The target is a STAS domain-containing protein from a Leptospiraceae bacterium, which may be one domain of a longer chain: MAINNLKVDEFEVETTLNKSVLELKFRGSIHAANPEEFMQPFFDDIINEALSRKLSLKCDFVELEYMNSASIPPLIHLLRQLAENEINGDFIYDSSRKVQTASFRALDVIARKSDYTNVKGV
The starting binder is a 72-residue helical minibinder: MSLEEKAEAMLEEFVREHPDEAKILSEEELKDMREIFFILFEMDPDIDYEDFKKLAVRVAKLFVEFVREANN

Modelled complex:
């Protein structure tokens, strides 16, 4: 099954399969009031593909300029789906950006509860 | 009211209104949840409190579910 990209307004996620790693590159900005409406179905598809093909995930947020606080719940849900399905997931952000550092501190607190999920500043 | 005081108030409200879920969390995990609430306020400091409460409760319930599964 083909792995789809996501594009909603100025927000996009590019998917690339690199050997056994499914890479998601996040770009643009998330300003939507209810971002779960597009993020959740996309992440469900990603999880199903990773299970089907026994892939790990690499979520690269370095080029994401902005995400609102409403975007946090769908990302937590993705972390949970990774842990539930025993899929390794690395989340990478740009630690030199203060806005990203705050957002990914919240995700790191949660990710640390699982051996399958890791949040790392670069 | 400081962001720290707001986060503590929201934690107290969550524990009061959702005791069955809150009791699953250890003292350390309650401190983690308070830090998460602090960060959510920091991301959107002008958010209306009722909108923040809805977001915080969603996040808290997801965190509780995550902790429950991780502690299996």
């Amino acid at each position: 099954m083909a792995i789809n990209n996501l594009k909603v307004d100025e927000f996009e996620v590019e998917t690339t399969l690199n050997k056994s790693v499914l890479e998601l590159k996040f770009r643009g900005s998330i300003h939507a009031a209810n971002p779960e409406e597009f993020m959740q179905p996309f992440f469900d598809d990603i999880i199903n593909e990773a299970l089907s093909r026994k892939l790990s995930l690499k979520c690269d947020f370095v080029e994401l300029e902005y995400m609102n606080s409403a975007s946090i719940p769908p990302l937590i849900h993705l972390l949970r789906q990774l842990a539930e399905n025993e899929i390794n997931g690395d989340f990478i952000y740009d630690s030199s950006r203060k806005v990203q550092t705050a957002s990914f501190r919240a995700l790191d607190v949660i990710a640390r509860k699982s051996d399958y999920t890791n949040v790392k500043g670069v | 009211m400081s962001l720290e005081e707001k986060a503590e108030a929201m934690l107290e409200e969550f524990v009061r209104e959702h005791p069955d879920e809150a009791k699953i969390l250890s003292e350390e995990e309650l401190k983690d949840m308070r830090e998460i609430f602090f960060i959510l306020f920091e991301m959107d400091p002008d958010i209306d409190y009722e909108d923040f409460k809805k977001l915080a409760v969603r996040v808290a319930k997801l965190f509780v579910e995550f902790v429950r599964e991780a502690n299996n």

Structures and binding outcomes alike were computed, and nothing here was measured in the laboratory. The site lies mainly on target helices. One stretch offers S69, I72, P73, I76, L79, R80, A83 and E84; another offers A102, S103, R105, A106, V109, I110, R112 and K113, with S114 and T117 just beyond. It is thus a greasy surface with a largely basic rim, though E36 and E84 add negative charge. The binder covers it with its helices 3 and 4. In the starting model, I36, I39, L40, M43, L55, V59, L62, F63 and F66 supplied nonpolar contacts, while E29, E35, E42, R58, E65 and E69 formed salt bridges. Each round below was compared with the running best, at first the starting design.

The first round combined M43Y in helix 3 with L55K in helix 4. M43 had lain against target S69, I72 and S103, and L55 against S69 and P73. The pair was predicted to bind worse, and the running best was unchanged. Neither new side chain settled into a reliable modelled position, so no new contacts can be described. Lysine's charge probably suited this nonpolar patch poorly, but the two effects cannot be separated.

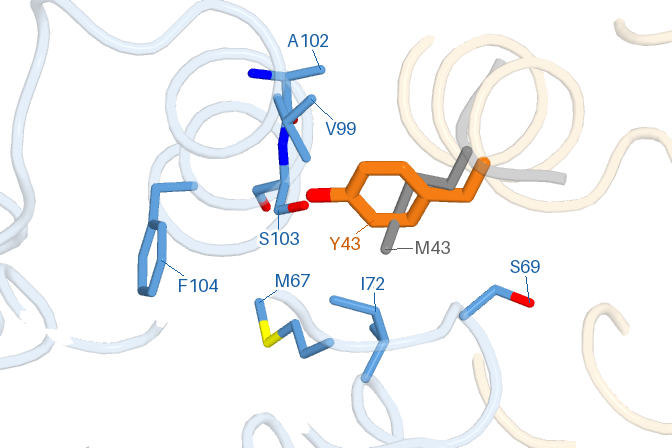
Binder substitution M43Y, laid onto the earlier design's pose, with the old side chain gray, the new one orange and target residues M67, S69, I72, V99, A102, S103 and F104 blue. These views use one predicted model apiece and draw its polar contacts as dashes; some don't hold up in repeat predictions, and the text doesn't count them.

The next round paired F66Y with E69A, both in helix 4. F66 had reached target L79, R80, A83, I110, K113 and S114; E69 had formed a salt bridge with R80 while sitting close to like-charged E84. Predicted affinity was about unchanged, and the substitutions were not carried forward. Y66 kept the phenylalanine's contacts and added a hydrogen bond to T117, whereas A69 touched only E84. The added polar contact may have offset the lost salt bridge, though relief from the charge of E84 could also have contributed.

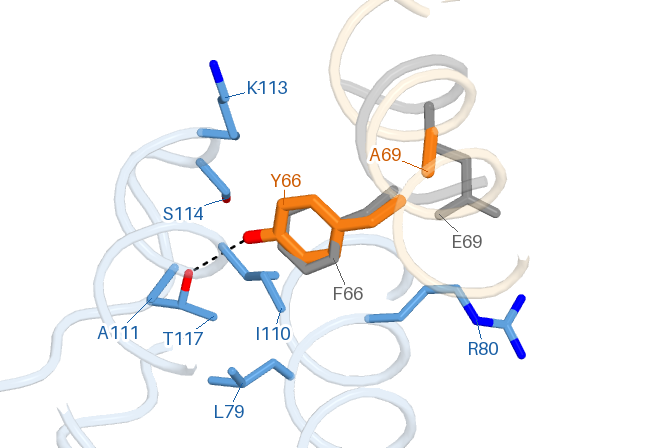
Binder substitutions F66Y and E69A beside target residues L79, R80, I110, A111, K113, S114 and T117.

M43Q and R58K were then tried together. M43 had its contacts with S69, I72 and S103, while R58, in helix 4, had paired with target E36 and rested on P73. The prediction showed essentially no change, so the running best stayed. Q43 exchanged the nonpolar contacts for a hydrogen bond to S103, and K58 kept P73 but not the salt bridge. A polar side chain at 43 could apparently find a partner in S103, at least in this combination.

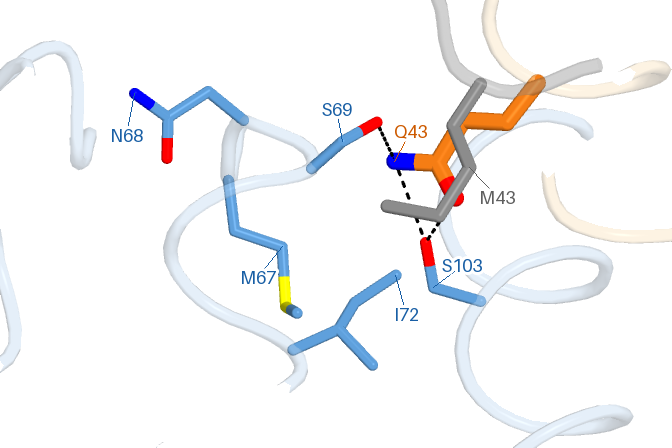
Binder substitution M43Q near target residues M67, N68, S69, I72 and S103.

Another round joined I36H in helix 3 to F63M in helix 4. I36 had been in contact with target V109 and I110, and F63 with I110 and K113. This version was predicted to bind worse and was set aside. H36 made a hydrogen bond to the backbone of A106 and touched A106 and I110, but lost V109; M63 retained only I110. Binder F66 also lost A83 and S114. Replacing isoleucine with a more polar ring may have weakened the greasy contact, but the share owed to F63M is unknown.

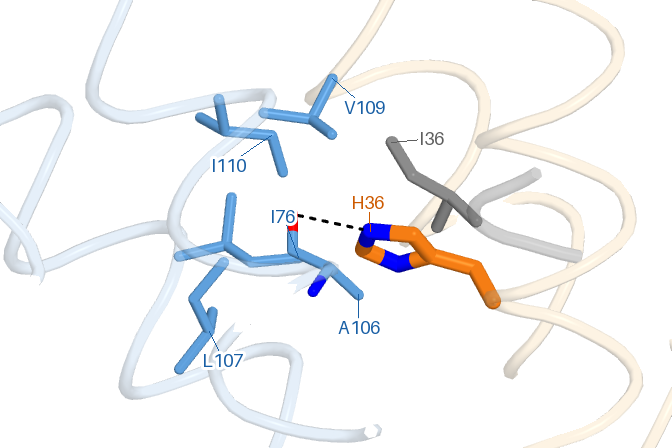
Binder substitution I36H with target residues I76, A106, L107, V109 and I110.

Two acidic residues of helix 3 were replaced in the round of E29V and E42L. E29 had formed a salt bridge with target K113, and E42 one with R105. Predicted affinity neither rose nor fell appreciably, and the running best was retained. V29 had no lasting contact with the target, and L42 only grazed A102. The model therefore seemed to tolerate the loss of both salt bridges together, perhaps because charged pairs at an exposed edge add little net binding.

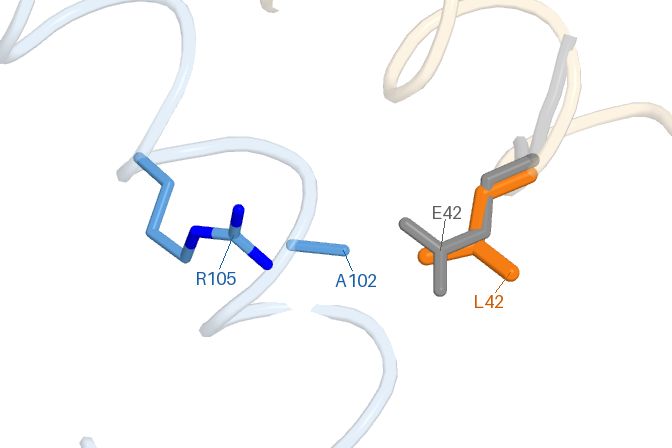
Binder substitution E42L near target residues A102 and R105.

D44E, in the loop between helices 3 and 4, was combined with R58Y. D44 had made only slight contact with target S69; R58 had paired with E36 and covered P73. The computed outcome was again about level, and neither substitution was kept. E44 gained a hydrogen bond and closer contact with S69, while Y58 held P73 and formed a hydrogen bond to H77. These gains may have balanced the loss of the salt bridge to E36.

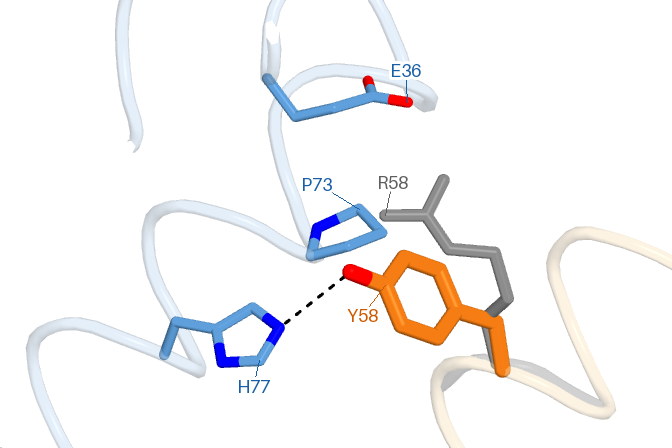
Binder substitution R58Y beside target residues E36, P73 and H77.

The following round changed helix 4 at two positions, F63Y and E69V. F63 had contacted target I110 and K113, and E69 had the salt bridge with R80 and the awkward closeness to E84. The pair was predicted to bind better and became the running best. Y63 kept I110, V69 lay against A83 and E84, and F66 gained contact with A111. Removing a negative charge from beside E84 while adding a nonpolar contact with A83 is a plausible reason, but F63Y may have shared in the gain.

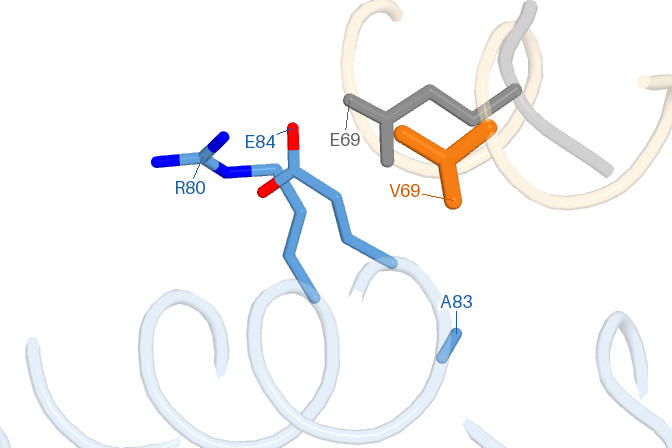
Binder substitution E69V with target residues R80, A83 and E84.

D32L was tested alone. D32, in helix 3, had touched target V109 close to the basic residues R112 and K113. Predicted affinity decreased sharply, and the running best stood. L32 still touched V109, but the salt bridge between binder E35 and target R105 disappeared, as did the contact between F66 and A111. Losing a negative charge beside a basic stretch of the target is the likeliest cause.

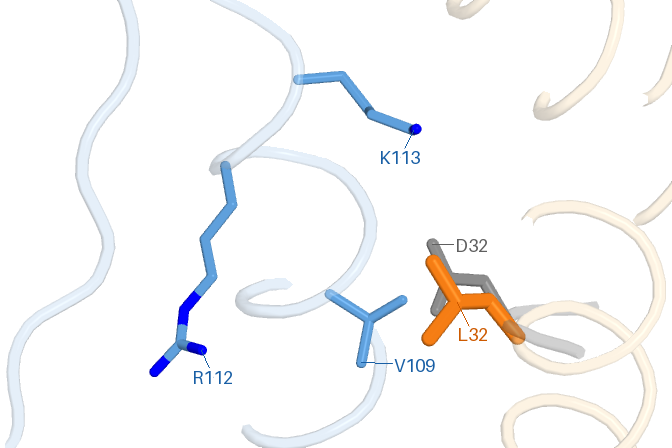
Binder substitution D32L near target residues V109, R112 and K113.

D32K came next, together with E42W. D32 had its contact with V109, and E42 its salt bridge with R105. The double variant was predicted to bind far worse and was dropped. Neither new side chain took a dependable modelled position. A lysine at 32 would place positive charge near R112 and K113, which probably hurt; the bulky tryptophan may have added to the damage, but no round separates the two.

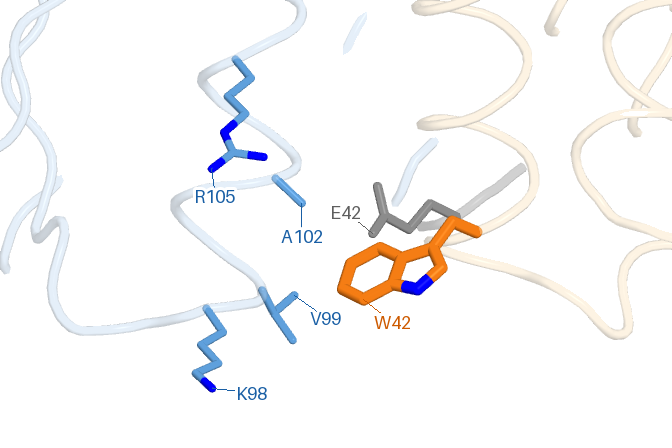
Binder substitution E42W near target residues K98, V99, A102 and R105.

V69Y revisited a position already altered in the running best, where V69 lay against target A83 and E84. The larger side chain was predicted to bind worse, so valine remained. Y69 touched the same two residues, and the only listed loss was F66's contact with A111. The contacts do not fully explain the drop; tyrosine's extra bulk may have fitted less well.

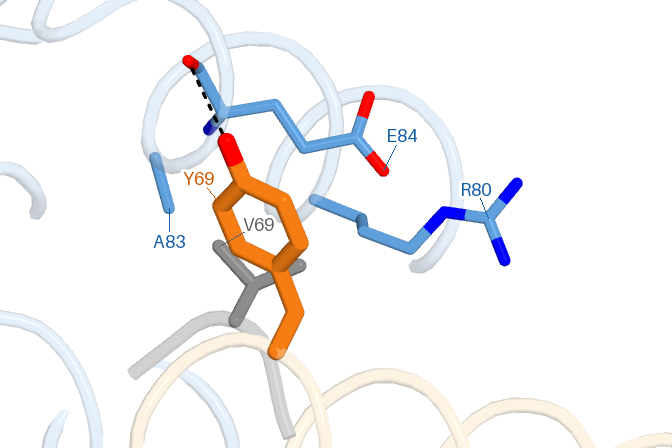
Binder substitution V69Y beside target residues R80, A83 and E84.

At the neighboring position, A70V was tried by itself. A70, near the end of helix 4, had touched target K113. This substitution was predicted to bind better and was carried forward. V70 contacted both K113 and S114, and V69 gained R80, although F66 lost A83 and A111. The modest increase in nonpolar surface probably helped, and here the predicted gain belongs to one substitution.

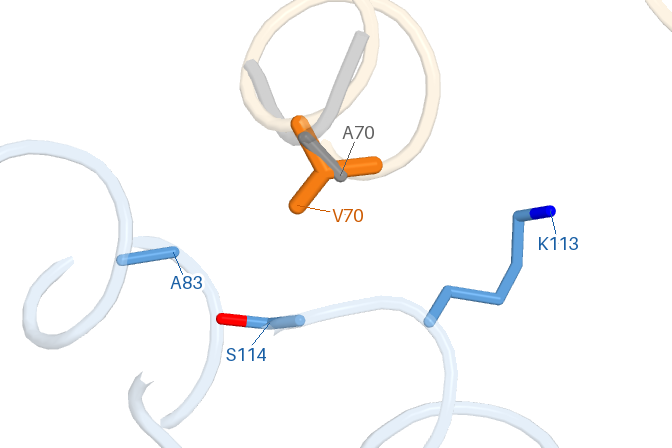
Binder substitution A70V with target residues A83, K113 and S114.

L55N replaced a nonpolar residue of helix 4 that had rested on target S69 and P73. Its predicted binding was about equal to that of the running best, which was left as it was. N55 formed hydrogen bonds to both the backbone and the side chain of S69, and D44 gained similar bonds; contact with P73 was lost, as was F66's with S114. New polar contacts may have compensated for the lost nonpolar ones.

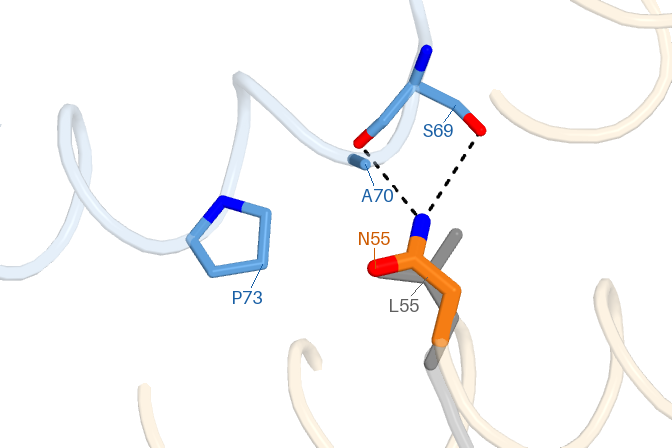
Binder substitution L55N near target residues S69, A70 and P73.

E35L in helix 3 was joined with E65D in helix 4. In the running best, E35 made only light contact with target V109, while E65 held a salt bridge with R80. No meaningful change in affinity was predicted, and the pair was not adopted. L35 lay more firmly against V109 and F66 regained A83, but D65 only brushed R80 and D32 lost a salt bridge with R112. The shorter acid probably reached R80 less well, a loss the nonpolar gains may have balanced.

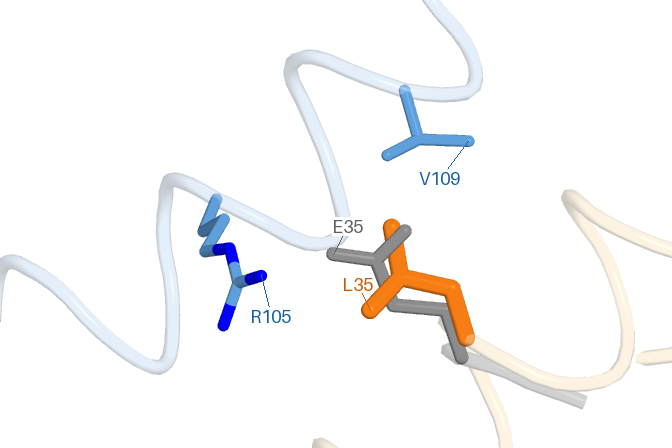
Binder substitution E35L beside target residues R105 and V109.

The round of E42D and L55D shortened one acid and introduced another. E42 had by then only skimmed target A102, and L55 still covered S69 and P73. Together they were predicted to bind worse, leaving the running best in place. D42 had no lasting contact, and D55 scarcely met S69, although F66 regained A83. Putting a charge where leucine had met P73 is the likelier fault, but the combination leaves this open.

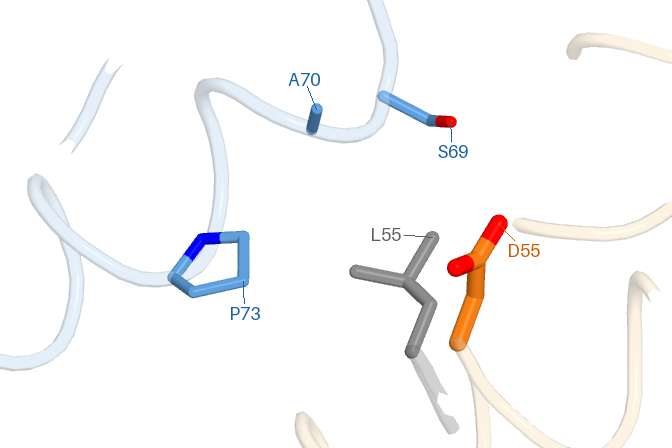
Binder substitution L55D near target residues S69, A70 and P73.

D44F and L55F brought two aromatic rings to the loop and the start of helix 4. D44 had barely reached target S69, and L55 had contacted S69 and P73. The pair was predicted to bind better and became the running best. F44 now lay on S69, and F55 spanned S69, I72 and P73. E35 gained a salt bridge with R112, while R58 lost its pairing with E36 and V59 its contact with P73. Broader nonpolar coverage is the probable reason, with credit shared between the two.

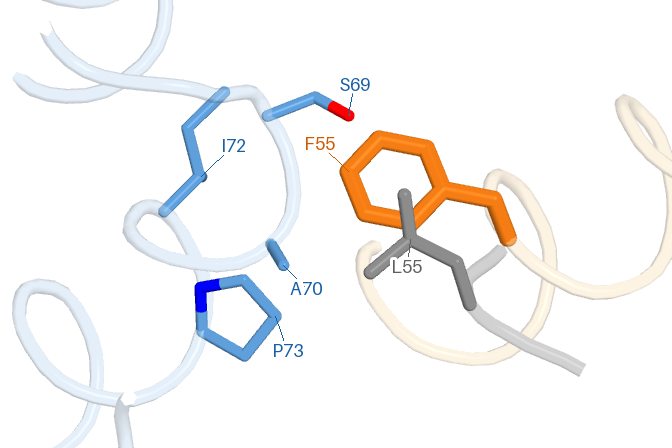
Binder substitution L55F with target residues S69, A70, I72 and P73.

L62N tested a leucine in helix 4 that had rested on target P73 and I76. Predicted affinity fell steeply, and the substitution was rejected. N62 kept I76 but lost P73; F55 also lost I72, and Y63 lost K113. R58 regained its salt bridge with E36, evidently without making up the difference. A polar amide probably fitted poorly against this nonpolar patch.

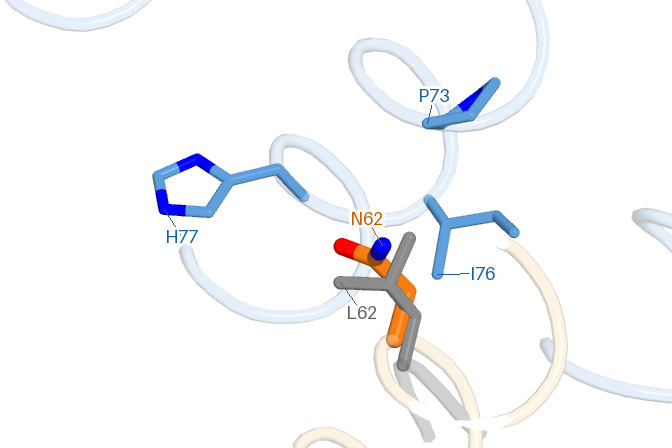
Binder substitution L62N beside target residues P73, I76 and H77.

L62N returned alongside L40F. L40, in helix 3, had no lasting target contact in the running best, and L62 again covered P73 and I76. This pair too was predicted to bind far worse, and the running best remained. F40 reached I72 and A106, but N62 again lost P73, and M43 and F55 gave up contacts with I72 and P73 respectively. The added ring did not rescue the polar substitution at 62; its effect alone is unknown.

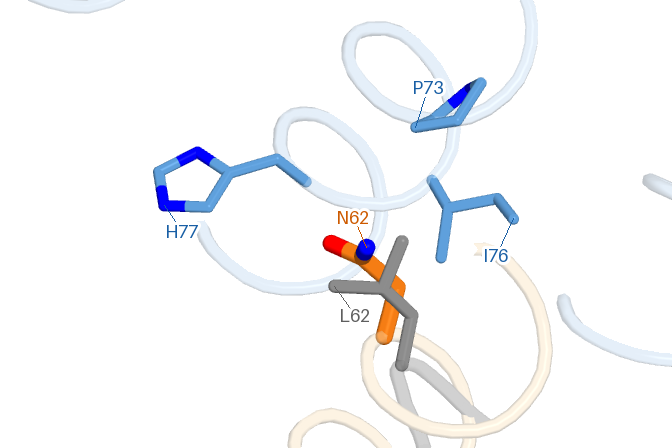
Binder substitution L62N, made together with L40F, near target residues P73, I76 and H77.

The overall best was therefore the version carrying F63Y, E69V, A70V, D44F and L55F, predicted to bind far better than the starting design: MSLEEKAEAMLEEFVREHPDEAKILSEEELKDMREIFFILFEMFPDIDYEDFKKFAVRVAKLYVEFVRVVNN

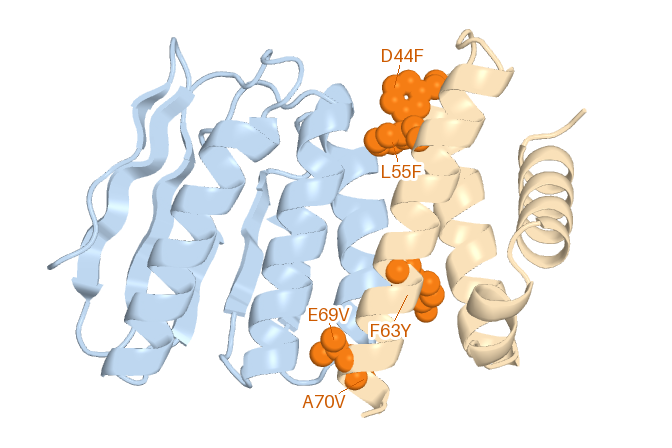
The whole final complex, with the target pale blue, the binder pale orange and the side chains that differ from the start shown as orange spheres.

For this target, the predictions favor a nonpolar core with acidic residues near its basic edge. L62 should stay nonpolar against P73 and I76, since asparagine there was costly both alone and with L40F. Position 55, facing S69, I72 and P73, appears to suit a broad nonpolar side chain: phenylalanine came with a gain, asparagine was neutral, and lysine and aspartate came with losses, though all but asparagine were tested in pairs. At the end of helix 4, valine is favored at 70, and a compact nonpolar residue at 69, where valine did better than tyrosine. F66 spans much of the site, and tyrosine there looked tolerable in the one pair tried.

Position 32 calls for a negative charge near R112 and K113; leucine was strongly unfavorable, and lysine was part of an equally poor pair. Not every acid matters as much, because E29 and E42 were replaced together, and E35 in another pair, without a predicted loss. Position 58 also accepted lysine or tyrosine in pairs. The main things to avoid are polar groups over P73 and I76, lost negative charge at 32, and excess bulk at 69.